The starting design is a helical minibinder of 94 residues, set against the bacterial 50S ribosomal protein L30. All structures and effects on binding described here are computed, not measured.

Target sequence: MTKTTTGKGMGKMVRVTQVRSAIGGTTRQRESLRGLGLRRIGASAIVQDNPANRGLIRRVQHLLAVEE

Starting design: DEEEEFYERIRRVFERILGNDYEDFIEFLREEYDEEDYYEYVEDLLDDIEYLGIYDKRSFLRFLRNELEYGLRNGNKSQARFFKKAIRVVERLA

A model of the two together, with the target as the first chain:
Amino acid sequence: MTKTTTGKGMGKMVRVTQVRSAIGGTTRQRESLRGLGLRRIGASAIVQDNPANRGLIRRVQHLLAVEE
Amino acid sequence: DEEEEFYERIRRVFERILGNDYEDFIEFLREEYDEEDYYEYVEDLLDDIEYLGIYDKRSFLRFLRNELEYGLRNGNKSQARFFKKAIRVVERLA
Repeated sequence: MTKTTTGKGMGKMVRVTQVRSAIGGTTRQRESLRGLGLRRIGASAIVQDNPANRGLIRRVQHLLAVEE
Repeated sequence: DEEEEFYERIRRVFERILGNDYEDFIEFLREEYDEEDYYEYVEDLLDDIEYLGIYDKRSFLRFLRNELEYGLRNGNKSQARFFKKAIRVVERLA
């Protein structure tokens, strides 16, 4: 008998939207936005909810709206 | 070429907003960033301006003041310092 696990619980996604300008911030902050795929106010991206992306989000959380 | 288009975009956008002395603000931006970073930050600013529909000095000052207030509220001292300087430069332009 073969078994197939058909559950959810692997990797969550989070939507991030840039709501503030990156101008006036540090290069590290701008690079964090680029790592999330964001290039301007109004840009939105869906990224995996993992430690690497959460680190990027945390660095620029003041510029983002995070959904979920 | 790409460099000419970049400077033409700067002229088109900032001359409309800031008037004939817009290059004083551009020089301020050049002084705030390293050469390579300056290019990318100016492109980001141009994209923000066009997305937000900023076409005059009053709207641009409102944008700068909102960003300053947000930076102060969130404890981003270097960001706040940048926008405070930017506002002073813009206010001196006619």

The binder's third, fourth and fifth helices gather around a target loop running from Arg20 to Thr26. Below, target residues are labelled as such, and all others belong to the binder. Tyr41, Leu45, Phe82 and Phe83 surround target Ile23, while Phe63 rests on target Ser21 and Gln79 on target Gly24. Along helix 3, Glu40 and Asp44 form salt bridges with a basic patch made of target Arg30 and Arg34, and Asp48, Tyr51 and Leu52 meet target Ile41. On helix 4, Glu67 and Tyr70 engage target Arg20.

In round 1, the model suggests that Glu67Asp + Ser78Thr + Phe83Leu leaves affinity about where it was. Originally, Glu67 pairs with target Arg20, Ser78 grazes the loop and Phe83 lies against target Ile23. The variant cannot be placed confidently, so its contacts are unknown and the tie is weak evidence of tolerance. The starting design remains the running best.

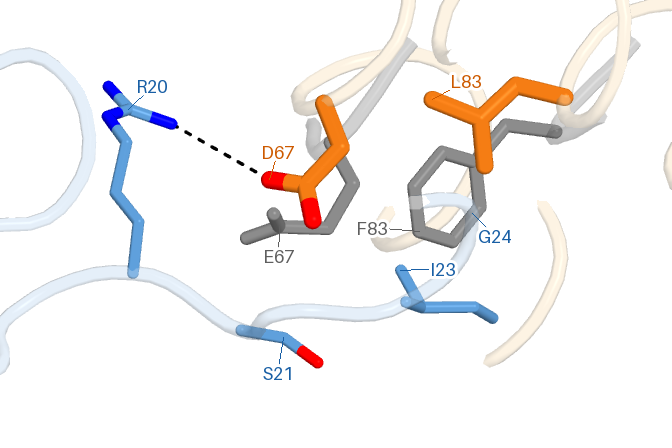
Glu67Asp and Phe83Leu near target Arg20 and Ile23, with old side chains gray, new ones orange and target residues blue. Each close-up shows one of several predicted models, with close polar atoms joined by dashes; some don't hold up in repeat predictions, and the text doesn't count them.

In round 2, Gln79Arg is predicted to boost affinity greatly. On helix 5, glutamine simply rests against target Gly24, whereas arginine hydrogen bonds to the backbone of target Ser21. Its length and its hydrogen bond donors probably let it reach an exposed carbonyl and anchor the loop. This design becomes the running best.

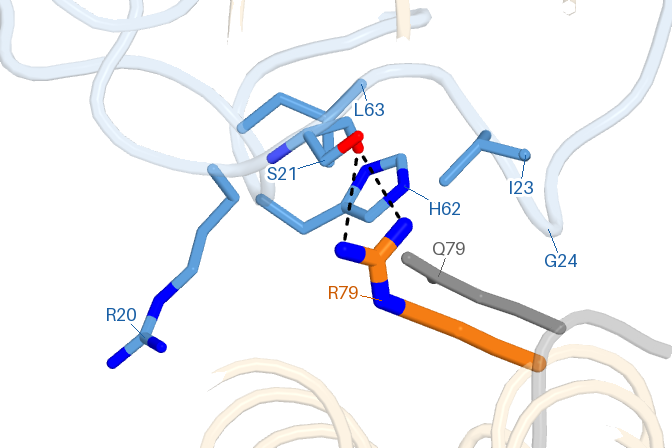
Gln79Arg with target Ser21, Ile23 and Gly24.

Round 3 brings Tyr33Ser, which is expected to preserve the affinity of the running best. The loop tyrosine touches target Ile23 and bonds to the backbone of target Gly24, and serine keeps neither contact. Tyr41 picks up a bond to that same backbone, which may compensate. The substitution is not kept.

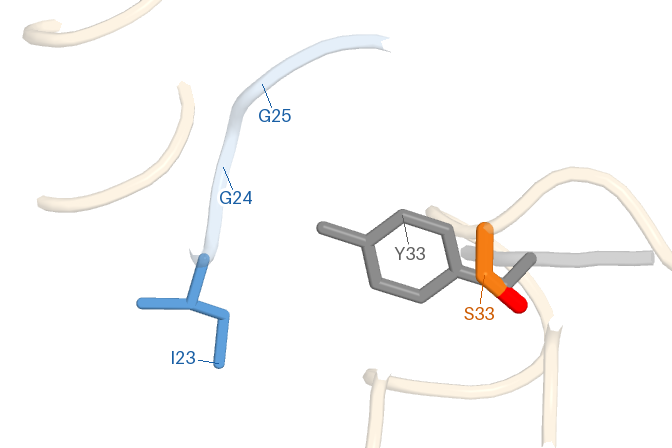
Tyr33Ser beside target Ile23, Gly24 and Gly25.

In round 4, Tyr41Gln + Asp47Arg + Tyr51Asn likely disfavors complex formation. Gln41 still bonds to the loop backbone but leaves target Arg30, and Asn51 replaces the ring's broad packing with hydrogen bonds to target Arg40 and Ile41. Arg47 turns a salt bridge with target Arg39 into a close approach of like charges. Repulsion is a plausible cause, though not an isolated one, and the set is dropped.

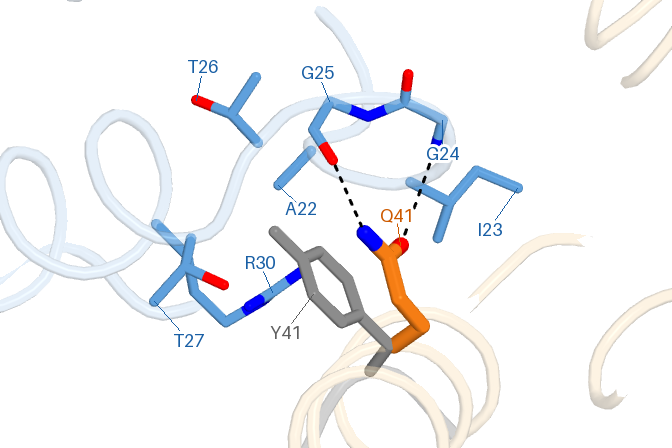
Tyr41Gln with target Ile23 through Thr27 and Arg30.

When Tyr41Lys is introduced in round 5, the modelled complex is much weaker. Tyrosine bonds to the backbone of target Gly25, Thr26 and Thr27 and leans on target Arg30. Lysine only brushes this surface, and Tyr33 loses its hold too. A positive charge beside target Arg30 is probably unwelcome, and Tyr41 stays.

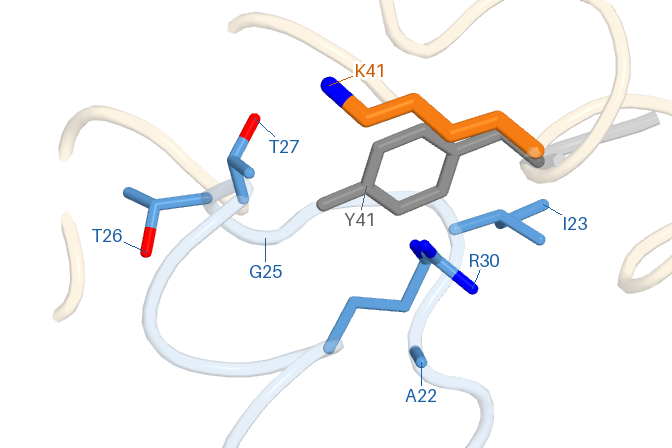
Tyr41Lys near target Gly25, Thr26, Thr27 and Arg30.

Round 6 changes the binder by Phe83Asn, and the prediction is a severe impairment. Phenylalanine covers target Ile23, while the asparagine variant has no reliable docked position. A small polar amide is presumably a poor partner for that hydrophobic side chain, so Phe83 is retained.

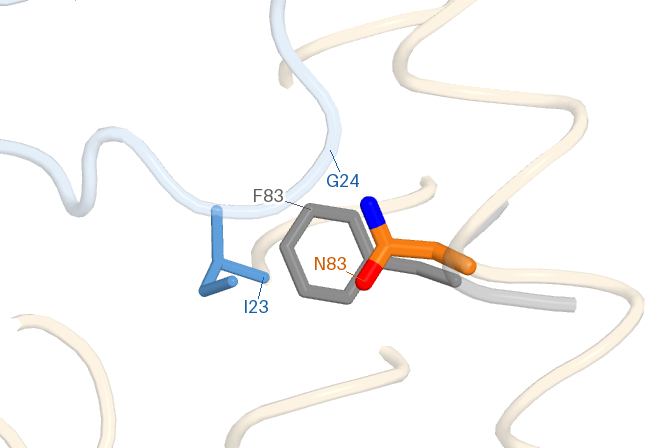
Phe83Asn beside target Ile23 and Gly24.

For round 7, the model suggests that Asp37Ile + Glu43Ile + Phe82Leu leaves affinity far lower. The set removes Asp37's hydrogen bond partner for target Thr27 and the ring that Phe82 lays over target Ile23 and Gly24; Glu43 has no lasting contact to lose. With the new arrangement uncertain, blame cannot be divided, and all three are discarded.

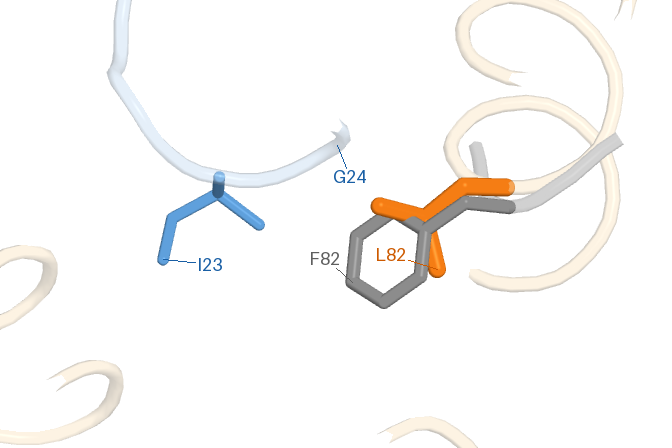
Phe82Leu next to target Ile23 and Gly24.

In round 8, Asp48Gly is predicted to compromise affinity badly. Asp48 links separate target loops, hydrogen bonding to target Ser21 and to the backbone of target Ile41. Glycine can offer no such side-chain bonds and may also loosen helix 3. No dependable complex emerges, and the aspartate stays.

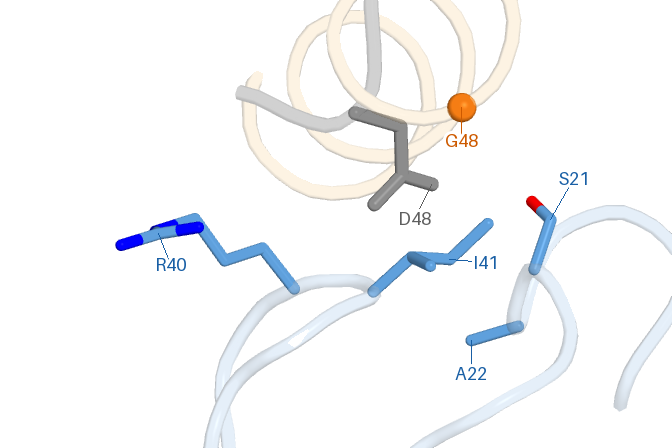
Asp48Gly with target Ser21, Ala22, Arg40 and Ile41.

Round 9 tries Ile17Leu + Asp48Glu + Arg79Gln, which is expected to reduce affinity sharply against the running best. Ile17 lies away from the interface, but Asp48 and Arg79 both bond to target Ser21. The variant's placement is unresolved. Undoing round 2 could explain the loss by itself, so this says little about glutamate at position 48. None is kept.

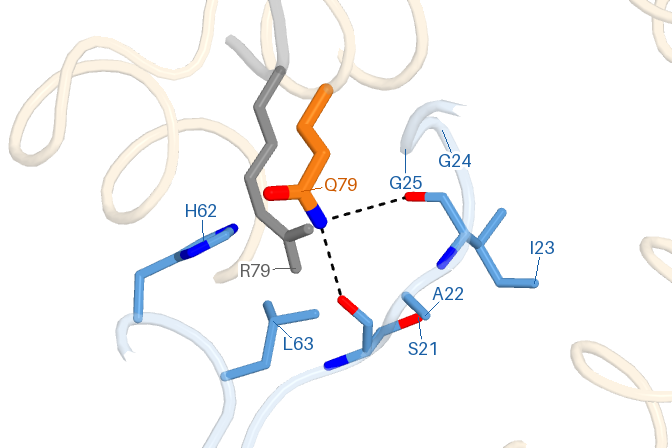
Arg79Gln near target Ser21 through Gly25.

In round 10, Tyr41Gln + Asp44Trp + Tyr51Gln likely disfavors complex formation strongly. Gln41 bonds to target Arg30 but abandons the loop backbone. Trp44 gives up a salt bridge with target Arg34 to lie across target Ala22, Arg30, Leu33 and Arg39. Gln51 bonds to target Arg40 but no longer covers target Ile41 and Gly42. The new contacts apparently fail to repay those lost, and the set is rejected.

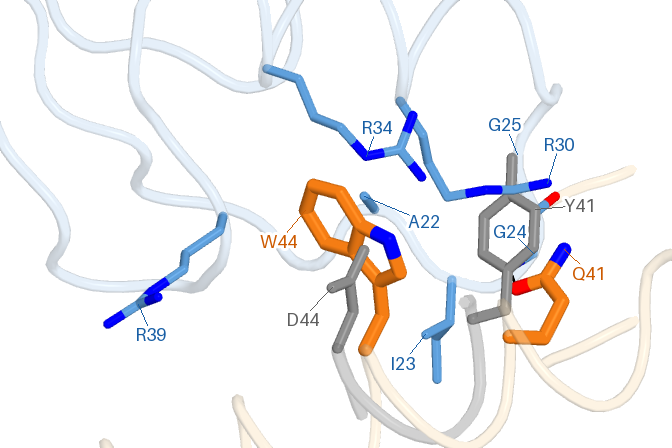
Asp44Trp and Tyr41Gln among target Ala22, Arg30, Arg34 and Arg39.

When Leu52Glu is introduced in round 11, the computed complex is weaker. Leucine sits against target Ile41, which glutamate hardly reaches, and contacts from Phe63 and Tyr70 also slip. Even on a basic target, an acid seems a poor match for a nonpolar spot. Leu52 stays.

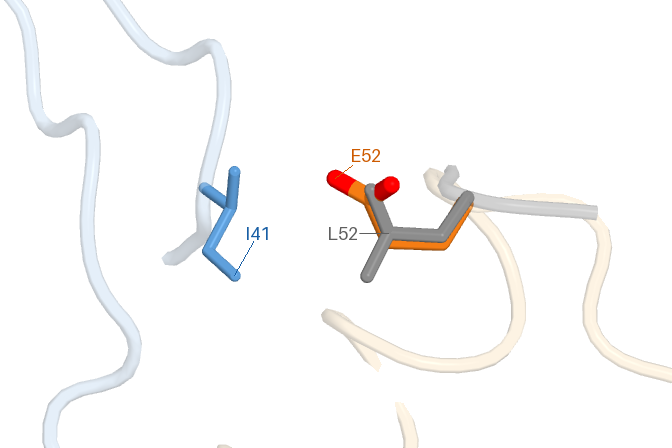
Leu52Glu beside target Ile41.

Round 12 changes the binder by Phe63Leu, and a large impairment is predicted. From helix 4, the phenyl ring reaches target Ser21, whereas leucine makes no persistent contact. This position appears to need more reach or flat surface than leucine supplies, so the substitution is dropped.

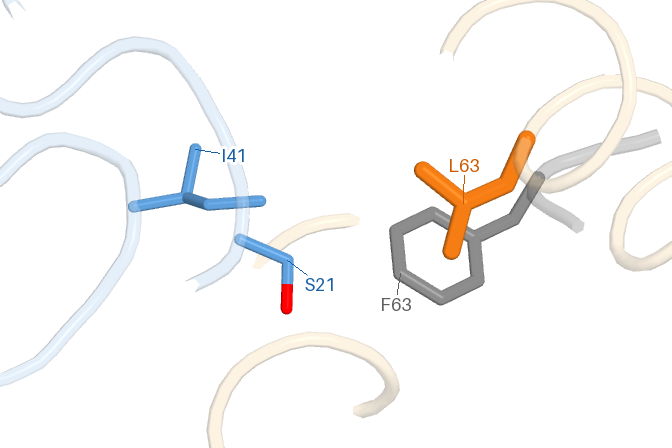
Phe63Leu near target Ser21 and Ile41.

For round 13, the model suggests that Asp44Trp + Arg79Thr + Phe82Asn lowers affinity. Trp44 again exchanges a salt bridge for broad packing on the basic patch. Thr79 bonds to the backbone of target Gly24 instead of Ser21, and Asn82 loses target Ile23. Any of these could contribute, and none is carried forward.

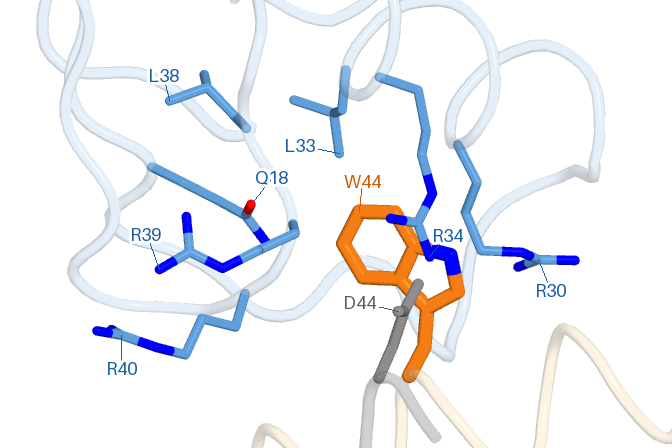
Asp44Trp among target Arg30, Leu33, Arg34, Arg39 and Arg40.

In round 14, Phe82Gln is predicted to compromise affinity heavily. The ring that covers target Ile23 and Gly24 is gone, and the model cannot settle on a binding arrangement. This single change supports the inference that the loop favors a broad, nonpolar face here. Phe82 is retained.

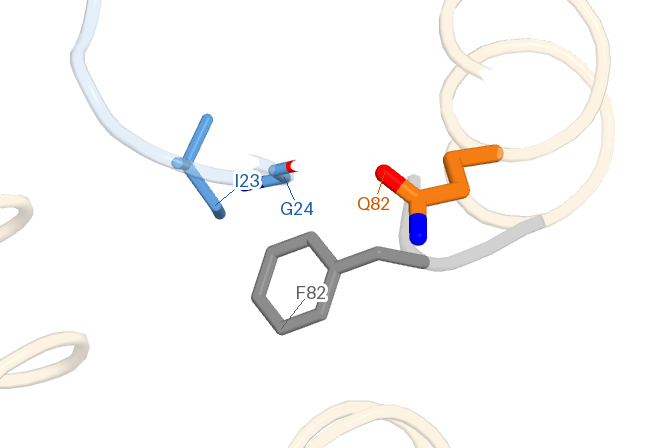
Phe82Gln beside target Ile23 and Gly24.

Round 15 brings Glu40Asp, expected to preserve affinity relative to the running best. Glutamate pairs with target Arg30 and Arg34, while the shorter aspartate pairs only with target Arg30. Keeping an acid near the patch seems sufficient, but with no gain, Glu40 stays.

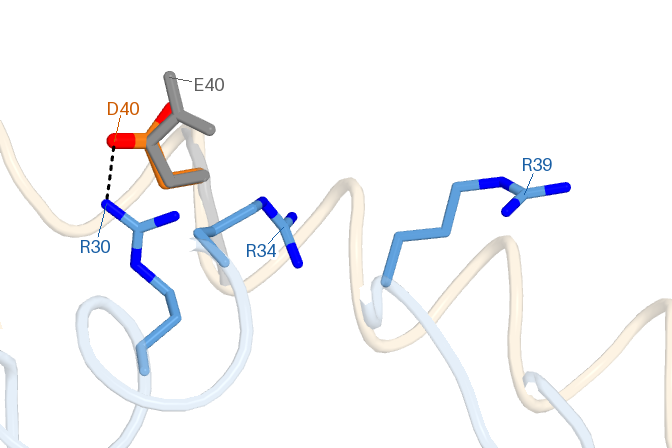
Glu40Asp facing target Arg30, Arg34 and Arg39.

In round 16, Phe63Trp likely favors complex formation. Tryptophan rests on target Ser21 as phenylalanine does, while Asp48 now packs against that serine and Arg79 adds a bond to the backbone of target Ile23. Read alongside round 12, this suggests that a larger ring seats the loop more snugly. The variant becomes the running best.

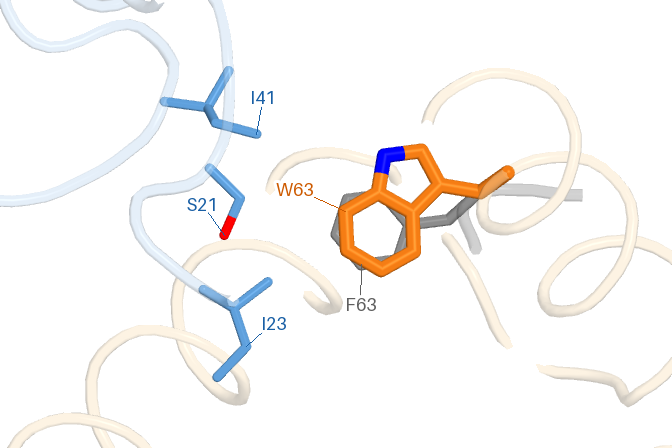
Phe63Trp with target Ser21, Ile23 and Ile41.

When Asp44Ile + Asn66Asp + Asn76Asp is introduced in round 17, the modelled complex is tighter. Ile44 trades the salt bridge with target Arg34 for packing on target Ile23 and Arg39, while Glu40 shifts from target Arg30 to Arg34. Position 66, previously without a steady partner, now forms a salt bridge with target Arg20. Where Asn76 only skims target His62, Asp76 hydrogen bonds to it and to target Gln29. Each change is chemically sensible, but none can be credited alone. All three enter the running best.

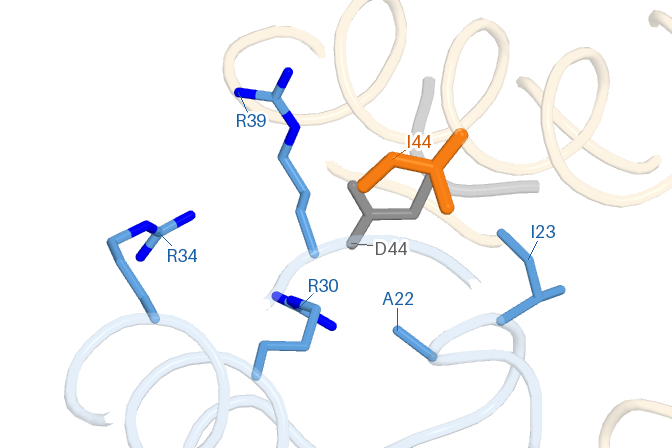
Asp44Ile among target Ile23, Arg30, Arg34 and Arg39.

Round 18 changes the binder by Tyr41Gln alone, with no net effect predicted. By now, Tyr41 touches target Ile23 and bonds to target Arg30, and glutamine keeps only packing on that arginine. A new salt bridge from Glu40 to target Arg39 may help offset this. The ring thus seems dispensable in this background, which cautions against blaming Gln41 for rounds 4 and 10. The running best is unchanged.

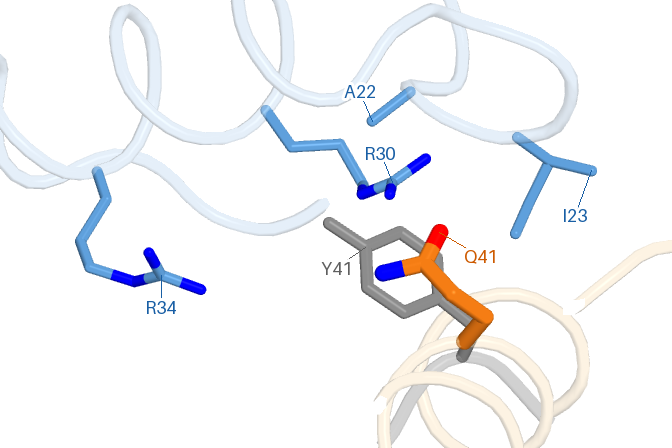
Tyr41Gln near target Ile23 and Arg30.

For round 19, the model suggests that Glu15Gly + Tyr41Gln + Tyr70His leaves affinity roughly where it was. Position 15 is off the interface either way, and Gln41 behaves as in round 18. His70 reproduces tyrosine's packing on target Arg20 and His62 and its bond to the latter's backbone, so a smaller polar ring appears adequate. The set is not adopted.

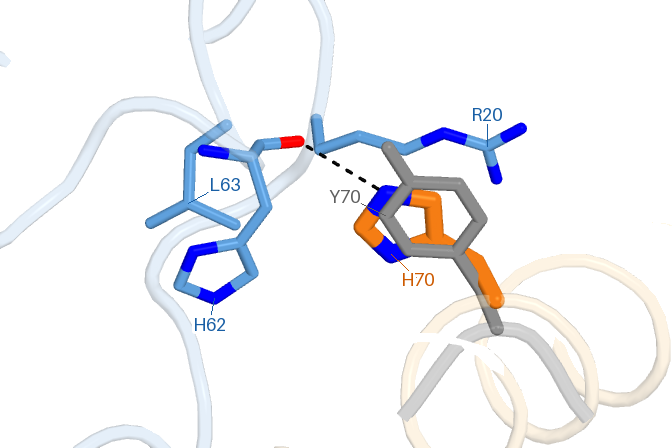
Tyr70His with target Arg20, His62 and Leu63.

The overall best is the round 17 design, carrying Asp44Ile + Phe63Trp + Asn66Asp + Asn76Asp + Gln79Arg. It has a confidently modelled interface and is predicted to bind far better than the start.

Final design: DEEEEFYERIRRVFERILGNDYEDFIEFLREEYDEEDYYEYVEILLDDIEYLGIYDKRSFLRWLRDELEYGLRNGDKSRARFFKKAIRVVERLA

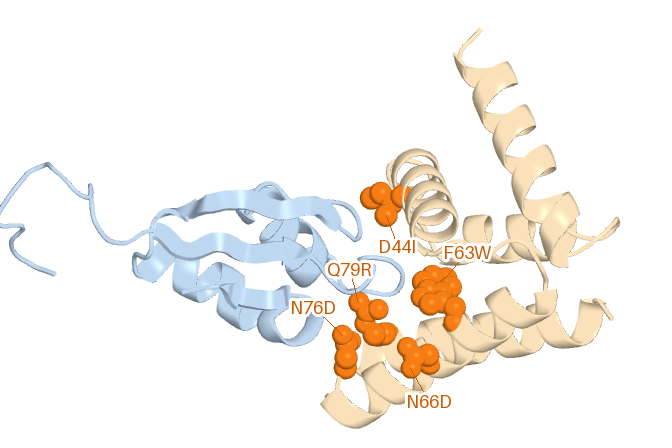
The final complex, with the target pale blue, the binder pale orange and side chains that differ from the start shown as orange spheres.

The predictions favor, above all, a close grip on the target loop from Ser21 to Gly24. That means phenylalanines at binder positions 82 and 83 over target Ile23, a large aromatic at 63, preferably tryptophan, and arginine at 79 to reach the loop backbone. Asp48 ties target Ser21 to the neighboring loop, where target Ile41 favors a nonpolar partner such as Leu52.

Around this core, the predictions favor acids facing target arginines, with either glutamate or aspartate at 40. Ile44, Asp66 and Asp76 are supported as a group. Positions 33, 41 and 70 appear more forgiving, accepting serine, glutamine and histidine respectively in the backgrounds tried. The changes to avoid are polar side chains at 52, 82 or 83, a smaller side chain at 63, loss of the side chain at 48, and positive charge on helix 3 where it faces the target's basic patch.